# Substitutions in a minibinder against an Asaia barstar family protein

The starting design was a helical minibinder of 78 residues, modeled against a barstar family protein from Asaia. All structures and effects on binding described here were computed, and none was tested experimentally.

Target sequence: MSGIFELGSKEIPNNRESVVYYVPTGISGLEDFFNIFRTLLNFPSYFGFNWNAFDECITDLDWITYYEVWIVFSDTPNISERDLKILNNIMIDAVDHWSRTKEKNLSVVAPHGFLGAGITTK

Starting design: SMTPKEVIQVVYDELGNLSPINPAIAQRVVLELMHEARERKPDPDAPLSDELIDQVIDEALEQAREEMAEYAAERAAQ

The binder's second helix lay across target I36, T39 and L40 and reached the strand spanning V19 to Y22. At the edges, binder K5 rested on target Y22, and binder D45 formed a salt bridge with target R16. Each design added substitutions to the current lead, the best binder up to that point.

## I25W

Binder I25, in the second helix, packed against target T39. Modeling placed I25W far below the starting design. No reliable pose emerged, suggesting that the bulky indole could not fit beside T39.

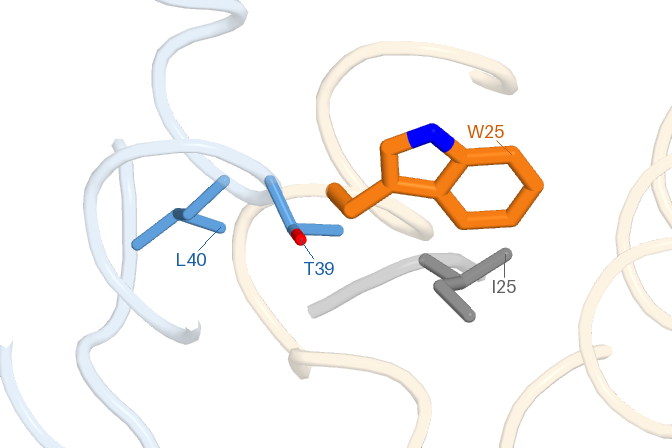
I25W superimposed near target T39 and L40, with the old side chain gray, the new one orange and target residues blue. The close-ups each come from a single predicted structure, whose polar contacts are dashed; the description keeps to bonds found in a majority of the models.

## R28L and Q78K

Binder R28 hydrogen-bonded to the target T39 backbone and packed on N42, while the terminal Q78 grazed target E31. With both substitutions, predicted affinity fell far below the current lead's. L28 still touched N42, and K78 still grazed E31. Leucine's inability to make the hydrogen bond is a plausible cause, although it was not tested alone.

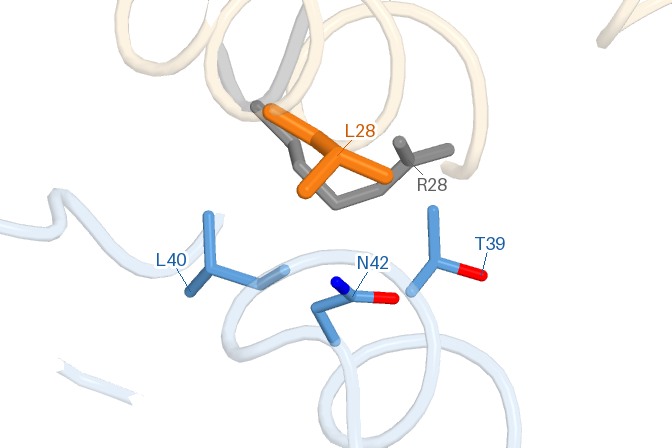
R28L beside target T39, L40 and N42.

## T3S and P20S

Binder T3, in the N-terminal loop, touched target N14, and P20, early in the second helix, lay against target G26 and I36. The pair tightened the modeled hold and was carried forward. Neither serine made firm contact, but binder N22 gained a hydrogen bond to target T39 and binder P23 reached target I36, while binder I21 lost its packing. Removing the rigid proline may have let the helix settle differently.

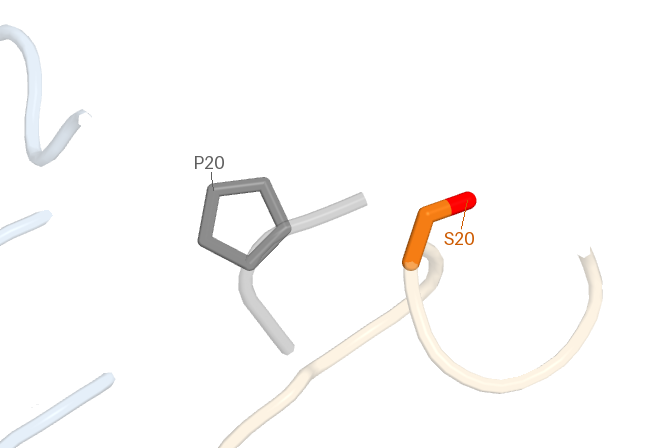
P20S in superimposed binders, with no target residue close enough to draw.

## N22E and M68F

Binder N22 now hydrogen-bonded to target T39, whereas M68, in the third helix, had no stable target contact. With N22E and M68F in place, predicted engagement improved, and this design became the current lead. Neither new side chain contacted the target steadily, and several hydrogen bonds disappeared, but binder I21 packed against target N35, I36 and T39. That packing may explain the gain, which cannot be assigned to either substitution.

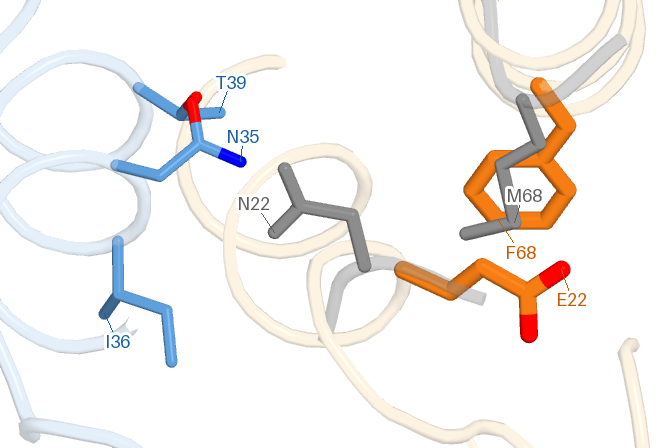
N22E and M68F, shown with target N35, I36 and T39.

## A24F and Y71L

Binder A24 sat against target T39 and L40, and Y71, in the third helix, hydrogen-bonded to target N35. The variant was predicted to engage far less strongly than the current lead and had no dependable pose. Crowding by phenylalanine, loss of the tyrosine hydroxyl, or both could have been responsible.

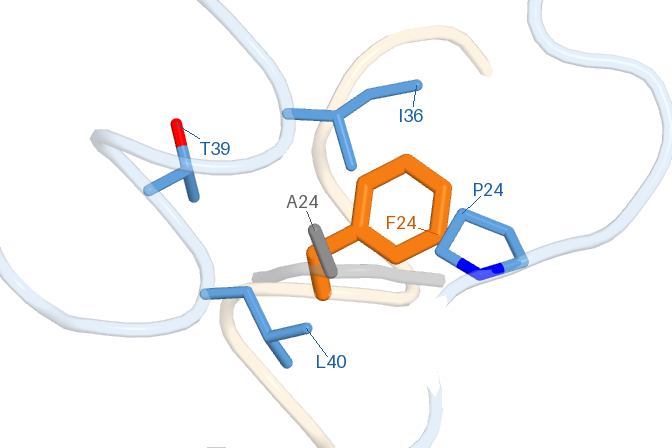
A24F among target P24, I36, T39 and L40.

## S3G and I21T

Binder S3 only brushed target N14, while I21 packed on target N35, I36 and T39. Judged against the current lead, the computed hold was much looser, with no convincing placement. The smaller, more polar threonine probably covered this patch poorly, though glycine may have contributed.

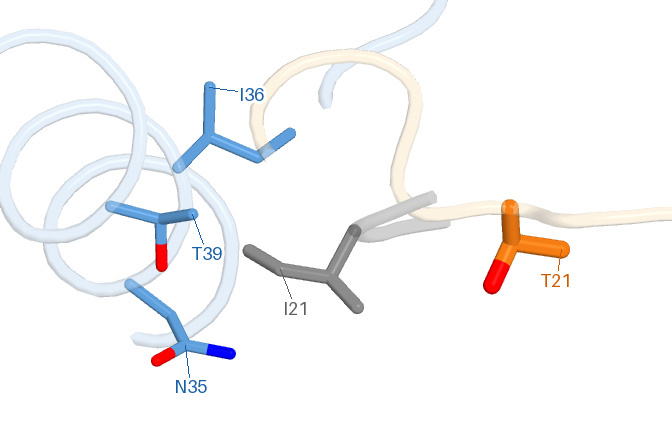
I21T superimposed near target N35, I36 and T39.

## S20P

Binder S20 lightly touched target D32 and I36. Restoring proline placed the design below the current lead in the calculations. P20 packed on target G26 again, so that contact evidently did not repay its cost, perhaps a more constrained backbone.

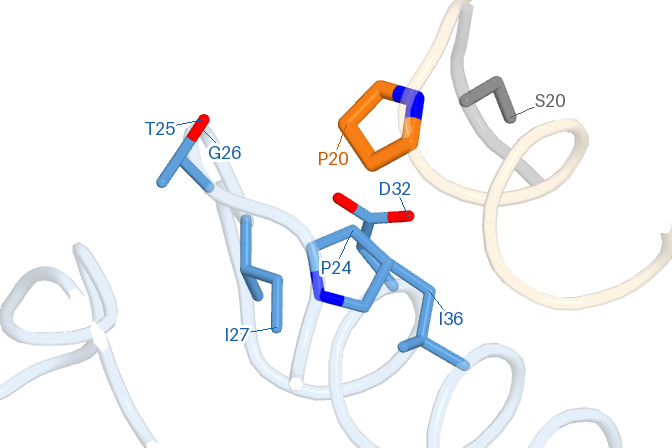
S20P near target P24 to I27, D32 and I36.

## A24L

Binder A24 held its methyl group against target T39 and L40. Leucine sharply decreased predicted affinity and left no reliable pose. This single substitution, consistent with the phenylalanine design, suggested little room for a larger side chain.

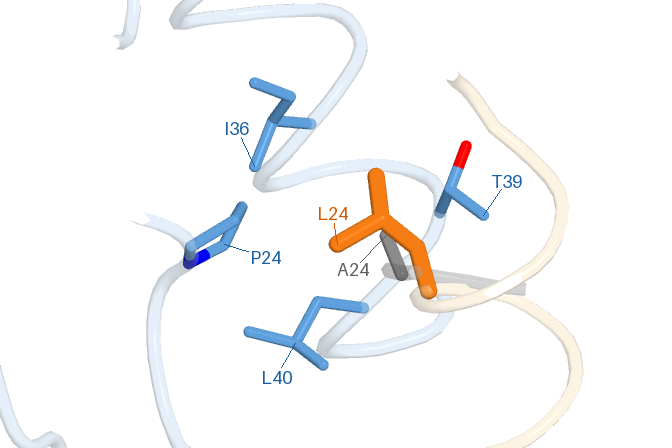
A24L among target P24, I36, T39 and L40.

## S3N and R28Q

Binder S3 skimmed target N14, and R28 bonded to the target T39 backbone while resting on N42. These substitutions left the modeled hold far looser, without a settled pose. Glutamine can donate hydrogen bonds but may lack arginine's reach or charge. An effect of N3 could not be excluded.

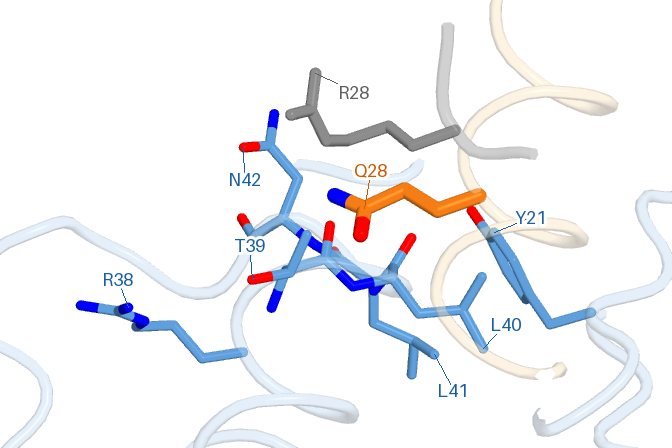
R28Q superimposed near target Y21 and R38 to N42.

## Q27H

Binder Q27 hydrogen-bonded to the target Y22 backbone and packed on Y22 and L40. With histidine in place, predicted engagement was far worse than the current lead's. Yet H27 kept those contacts, added a bond to the target V20 backbone and touched Y21. The contacts did not explain the loss, although a rigid ring might fit less comfortably than a flexible amide.

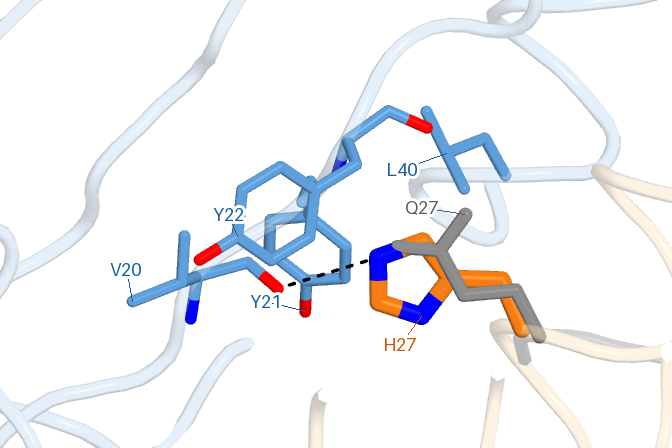
Q27H beside target V20, Y21, Y22 and L40.

## V10A and Y71N

Binder V10, in the first helix, had no steady target contact, while Y71 hydrogen-bonded to target N35. In the model, this variant engaged much less strongly and could not be placed reliably. Asparagine may have been too short to replace tyrosine, or alanine may have weakened the binder's own packing.

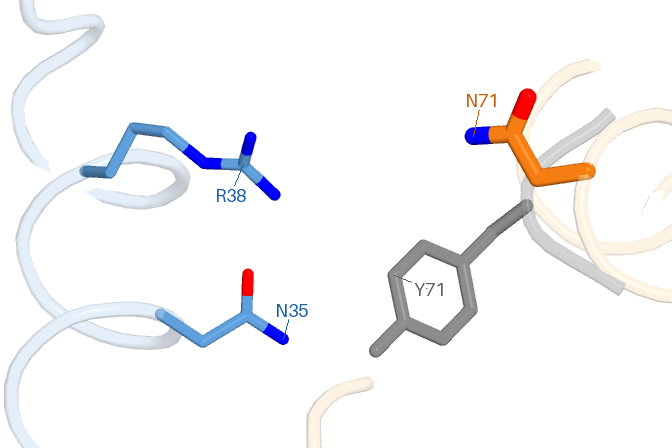
Y71N superimposed near target N35 and R38.

## P23E

Binder P23, in the second helix, packed against target P24. Judged against the current lead, P23E had a firmer predicted hold and was retained. E23 still touched P24, and binder S20 gained a hydrogen bond to the target T25 backbone. No new salt bridge appeared, so relieving the helix of proline seemed a likelier reason than charge.

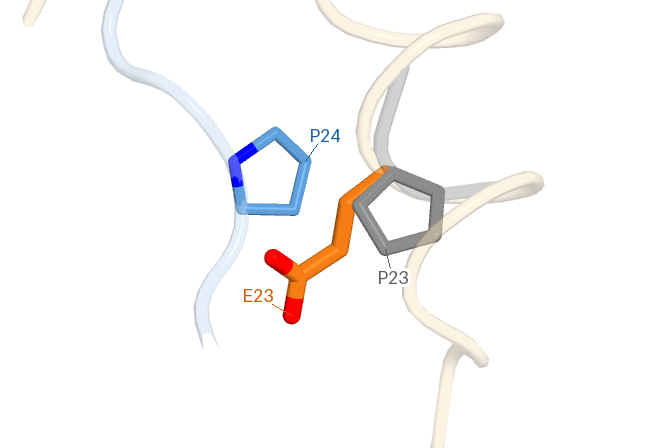
P23E beside target P24.

## R38K

Binder R38, in the second helix, made no lasting target contact. Modeling placed R38K about level with the current lead, which was kept. Lysine also made none, as might be expected of a conservative exchange at the periphery.

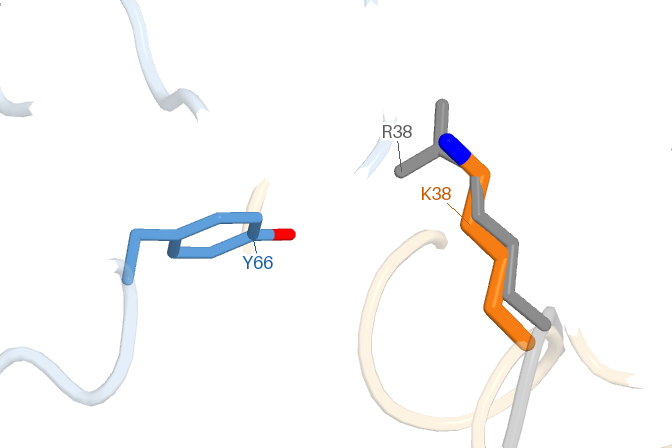
Binder R38K near target Y66.

## I21V and Q27N

Binder I21 covered target N35, I36 and T39, and Q27 met the target Y22 backbone. Predicted affinity decreased greatly with this pair, and no credible pose was found. Each side chain lost one carbon, so either might have fallen short of its partners.

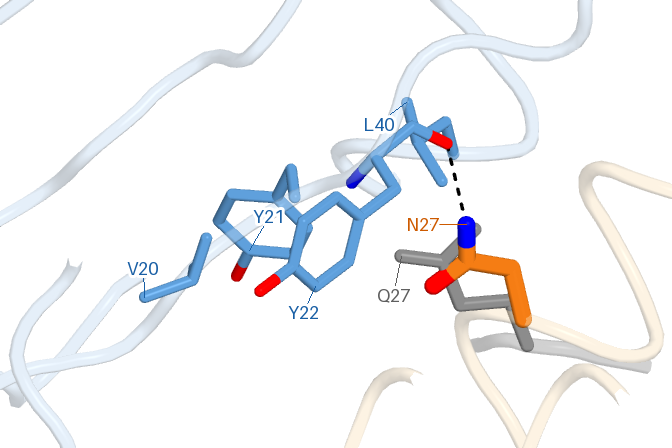
Q27N near target V20, Y21, Y22 and L40.

## A24G and I25L

Binder A24 nestled against target I36, T39 and L40, and I25 lay on T39. The substitutions left the computed hold far looser than the current lead's. L25 kept its contact, whereas G24 only grazed the target. Glycine lacks the methyl group and tends to destabilize helices, making it the likelier cause.

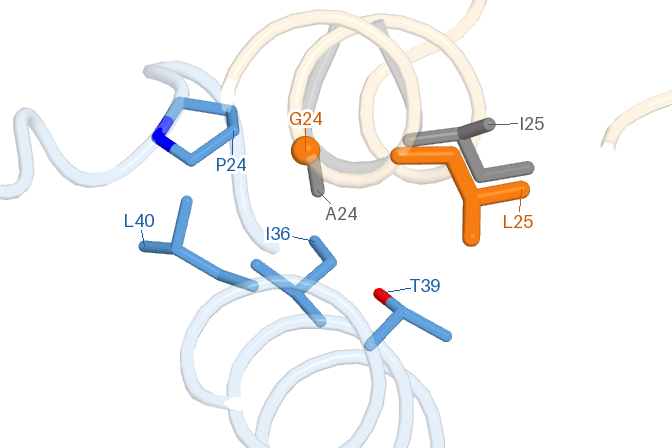
A24G and I25L with target P24, I36, T39 and L40.

## I25L and E32G

Binder I25 packed on target T39, and E32, further along the helix, brushed target N42. With both replaced, predicted engagement was about equal, and the current lead stayed. L25 preserved the packing, G32 made no stable contact, and binder Y71 regained its bond to target N35. Leucine thus appeared tolerable, further implicating G24 in the preceding design.

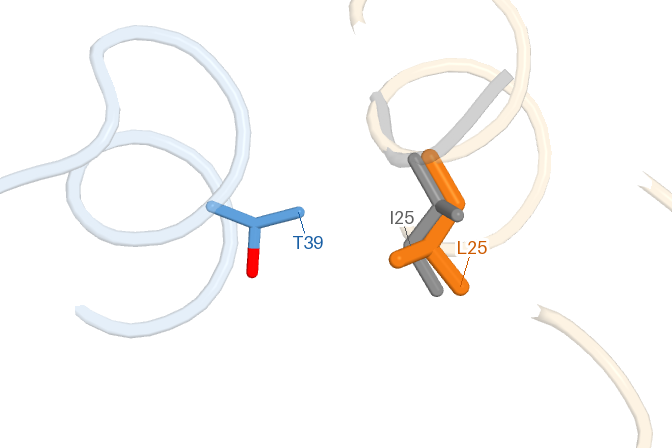
I25L beside target T39.

## E23Y and E74Y

Binder E23 rested on target P24, and E74, in the third helix, grazed target R38. The variant was predicted to engage about as strongly as the current lead and was not adopted. Both tyrosines kept the earlier contacts, suggesting that position 23 did not need a negative charge.

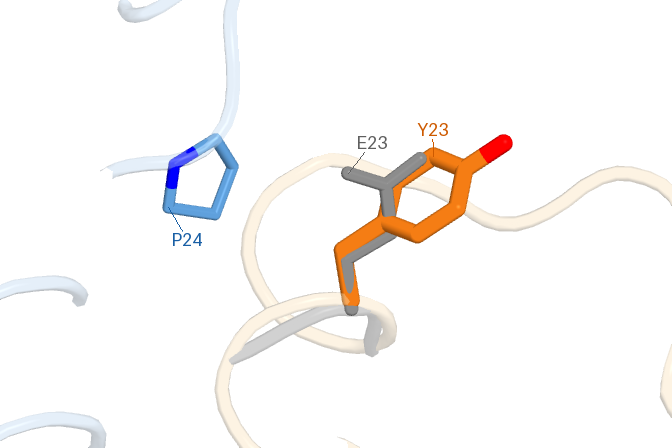
E23Y beside target P24.

## I21F and E23Y

Binder I21 packed on target N35, I36 and T39, and E23 on target P24. Judged against the current lead, the modeled hold was looser, although both aromatic rings touched the same residues. Since Y23 had been tolerated in the preceding design, a poorer fit of F21 was the likelier explanation.

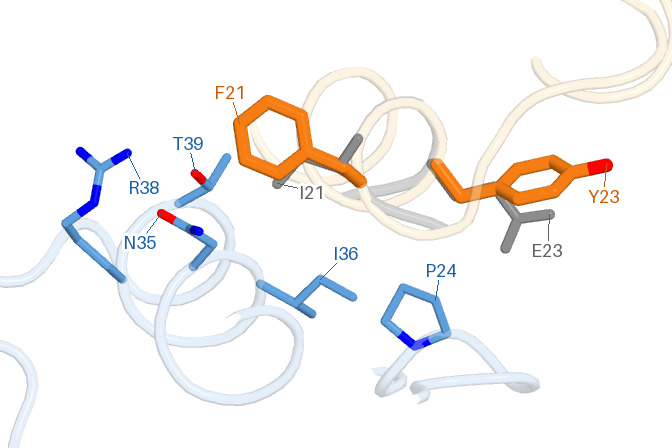
I21F and E23Y with target P24, N35, I36, R38 and T39.

## The final design

The best design overall carried T3S, P20S, N22E, P23E and M68F. It had a confidently modeled interface and was predicted to bind far better than the starting design.

Final sequence: SMSPKEVIQVVYDELGNLSSIEEAIAQRVVLELMHEARERKPDPDAPLSDELIDQVIDEALEQAREEFAEYAAERAAQ

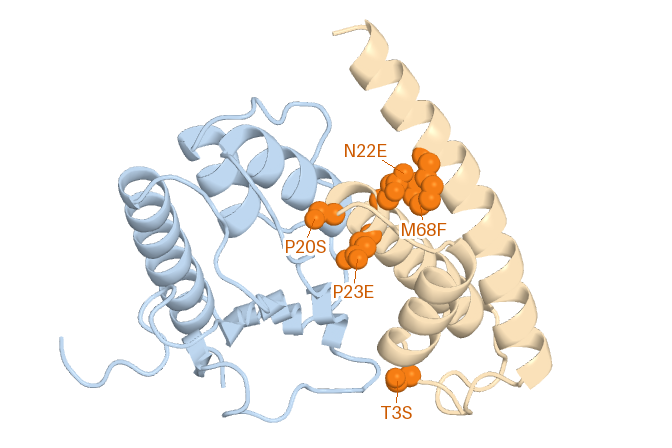
The final complex, with the target pale blue, the binder pale orange and the substituted side chains as orange spheres.

## What the target favors

The predictions favored a helix fitted closely over target I36, T39 and L40. On the binder, this meant alanine at 24, isoleucine at 21, and isoleucine or probably leucine at 25. They also favored Q27 and R28, whose long polar side chains bonded to the target backbone at Y22 and T39. Binder Y71 near target N35 appeared worth keeping, although the evidence for positions 21, 28 and 71 came only from paired substitutions.

Serine at binder position 20 and glutamate or tyrosine at 23 suited the models, while positions 32, 38 and 74 seemed permissive. The predictions argued against proline at 20 or 23, larger side chains or glycine at 24, tryptophan at 25, histidine at 27, and probably any shortening at 21, 27 or 28.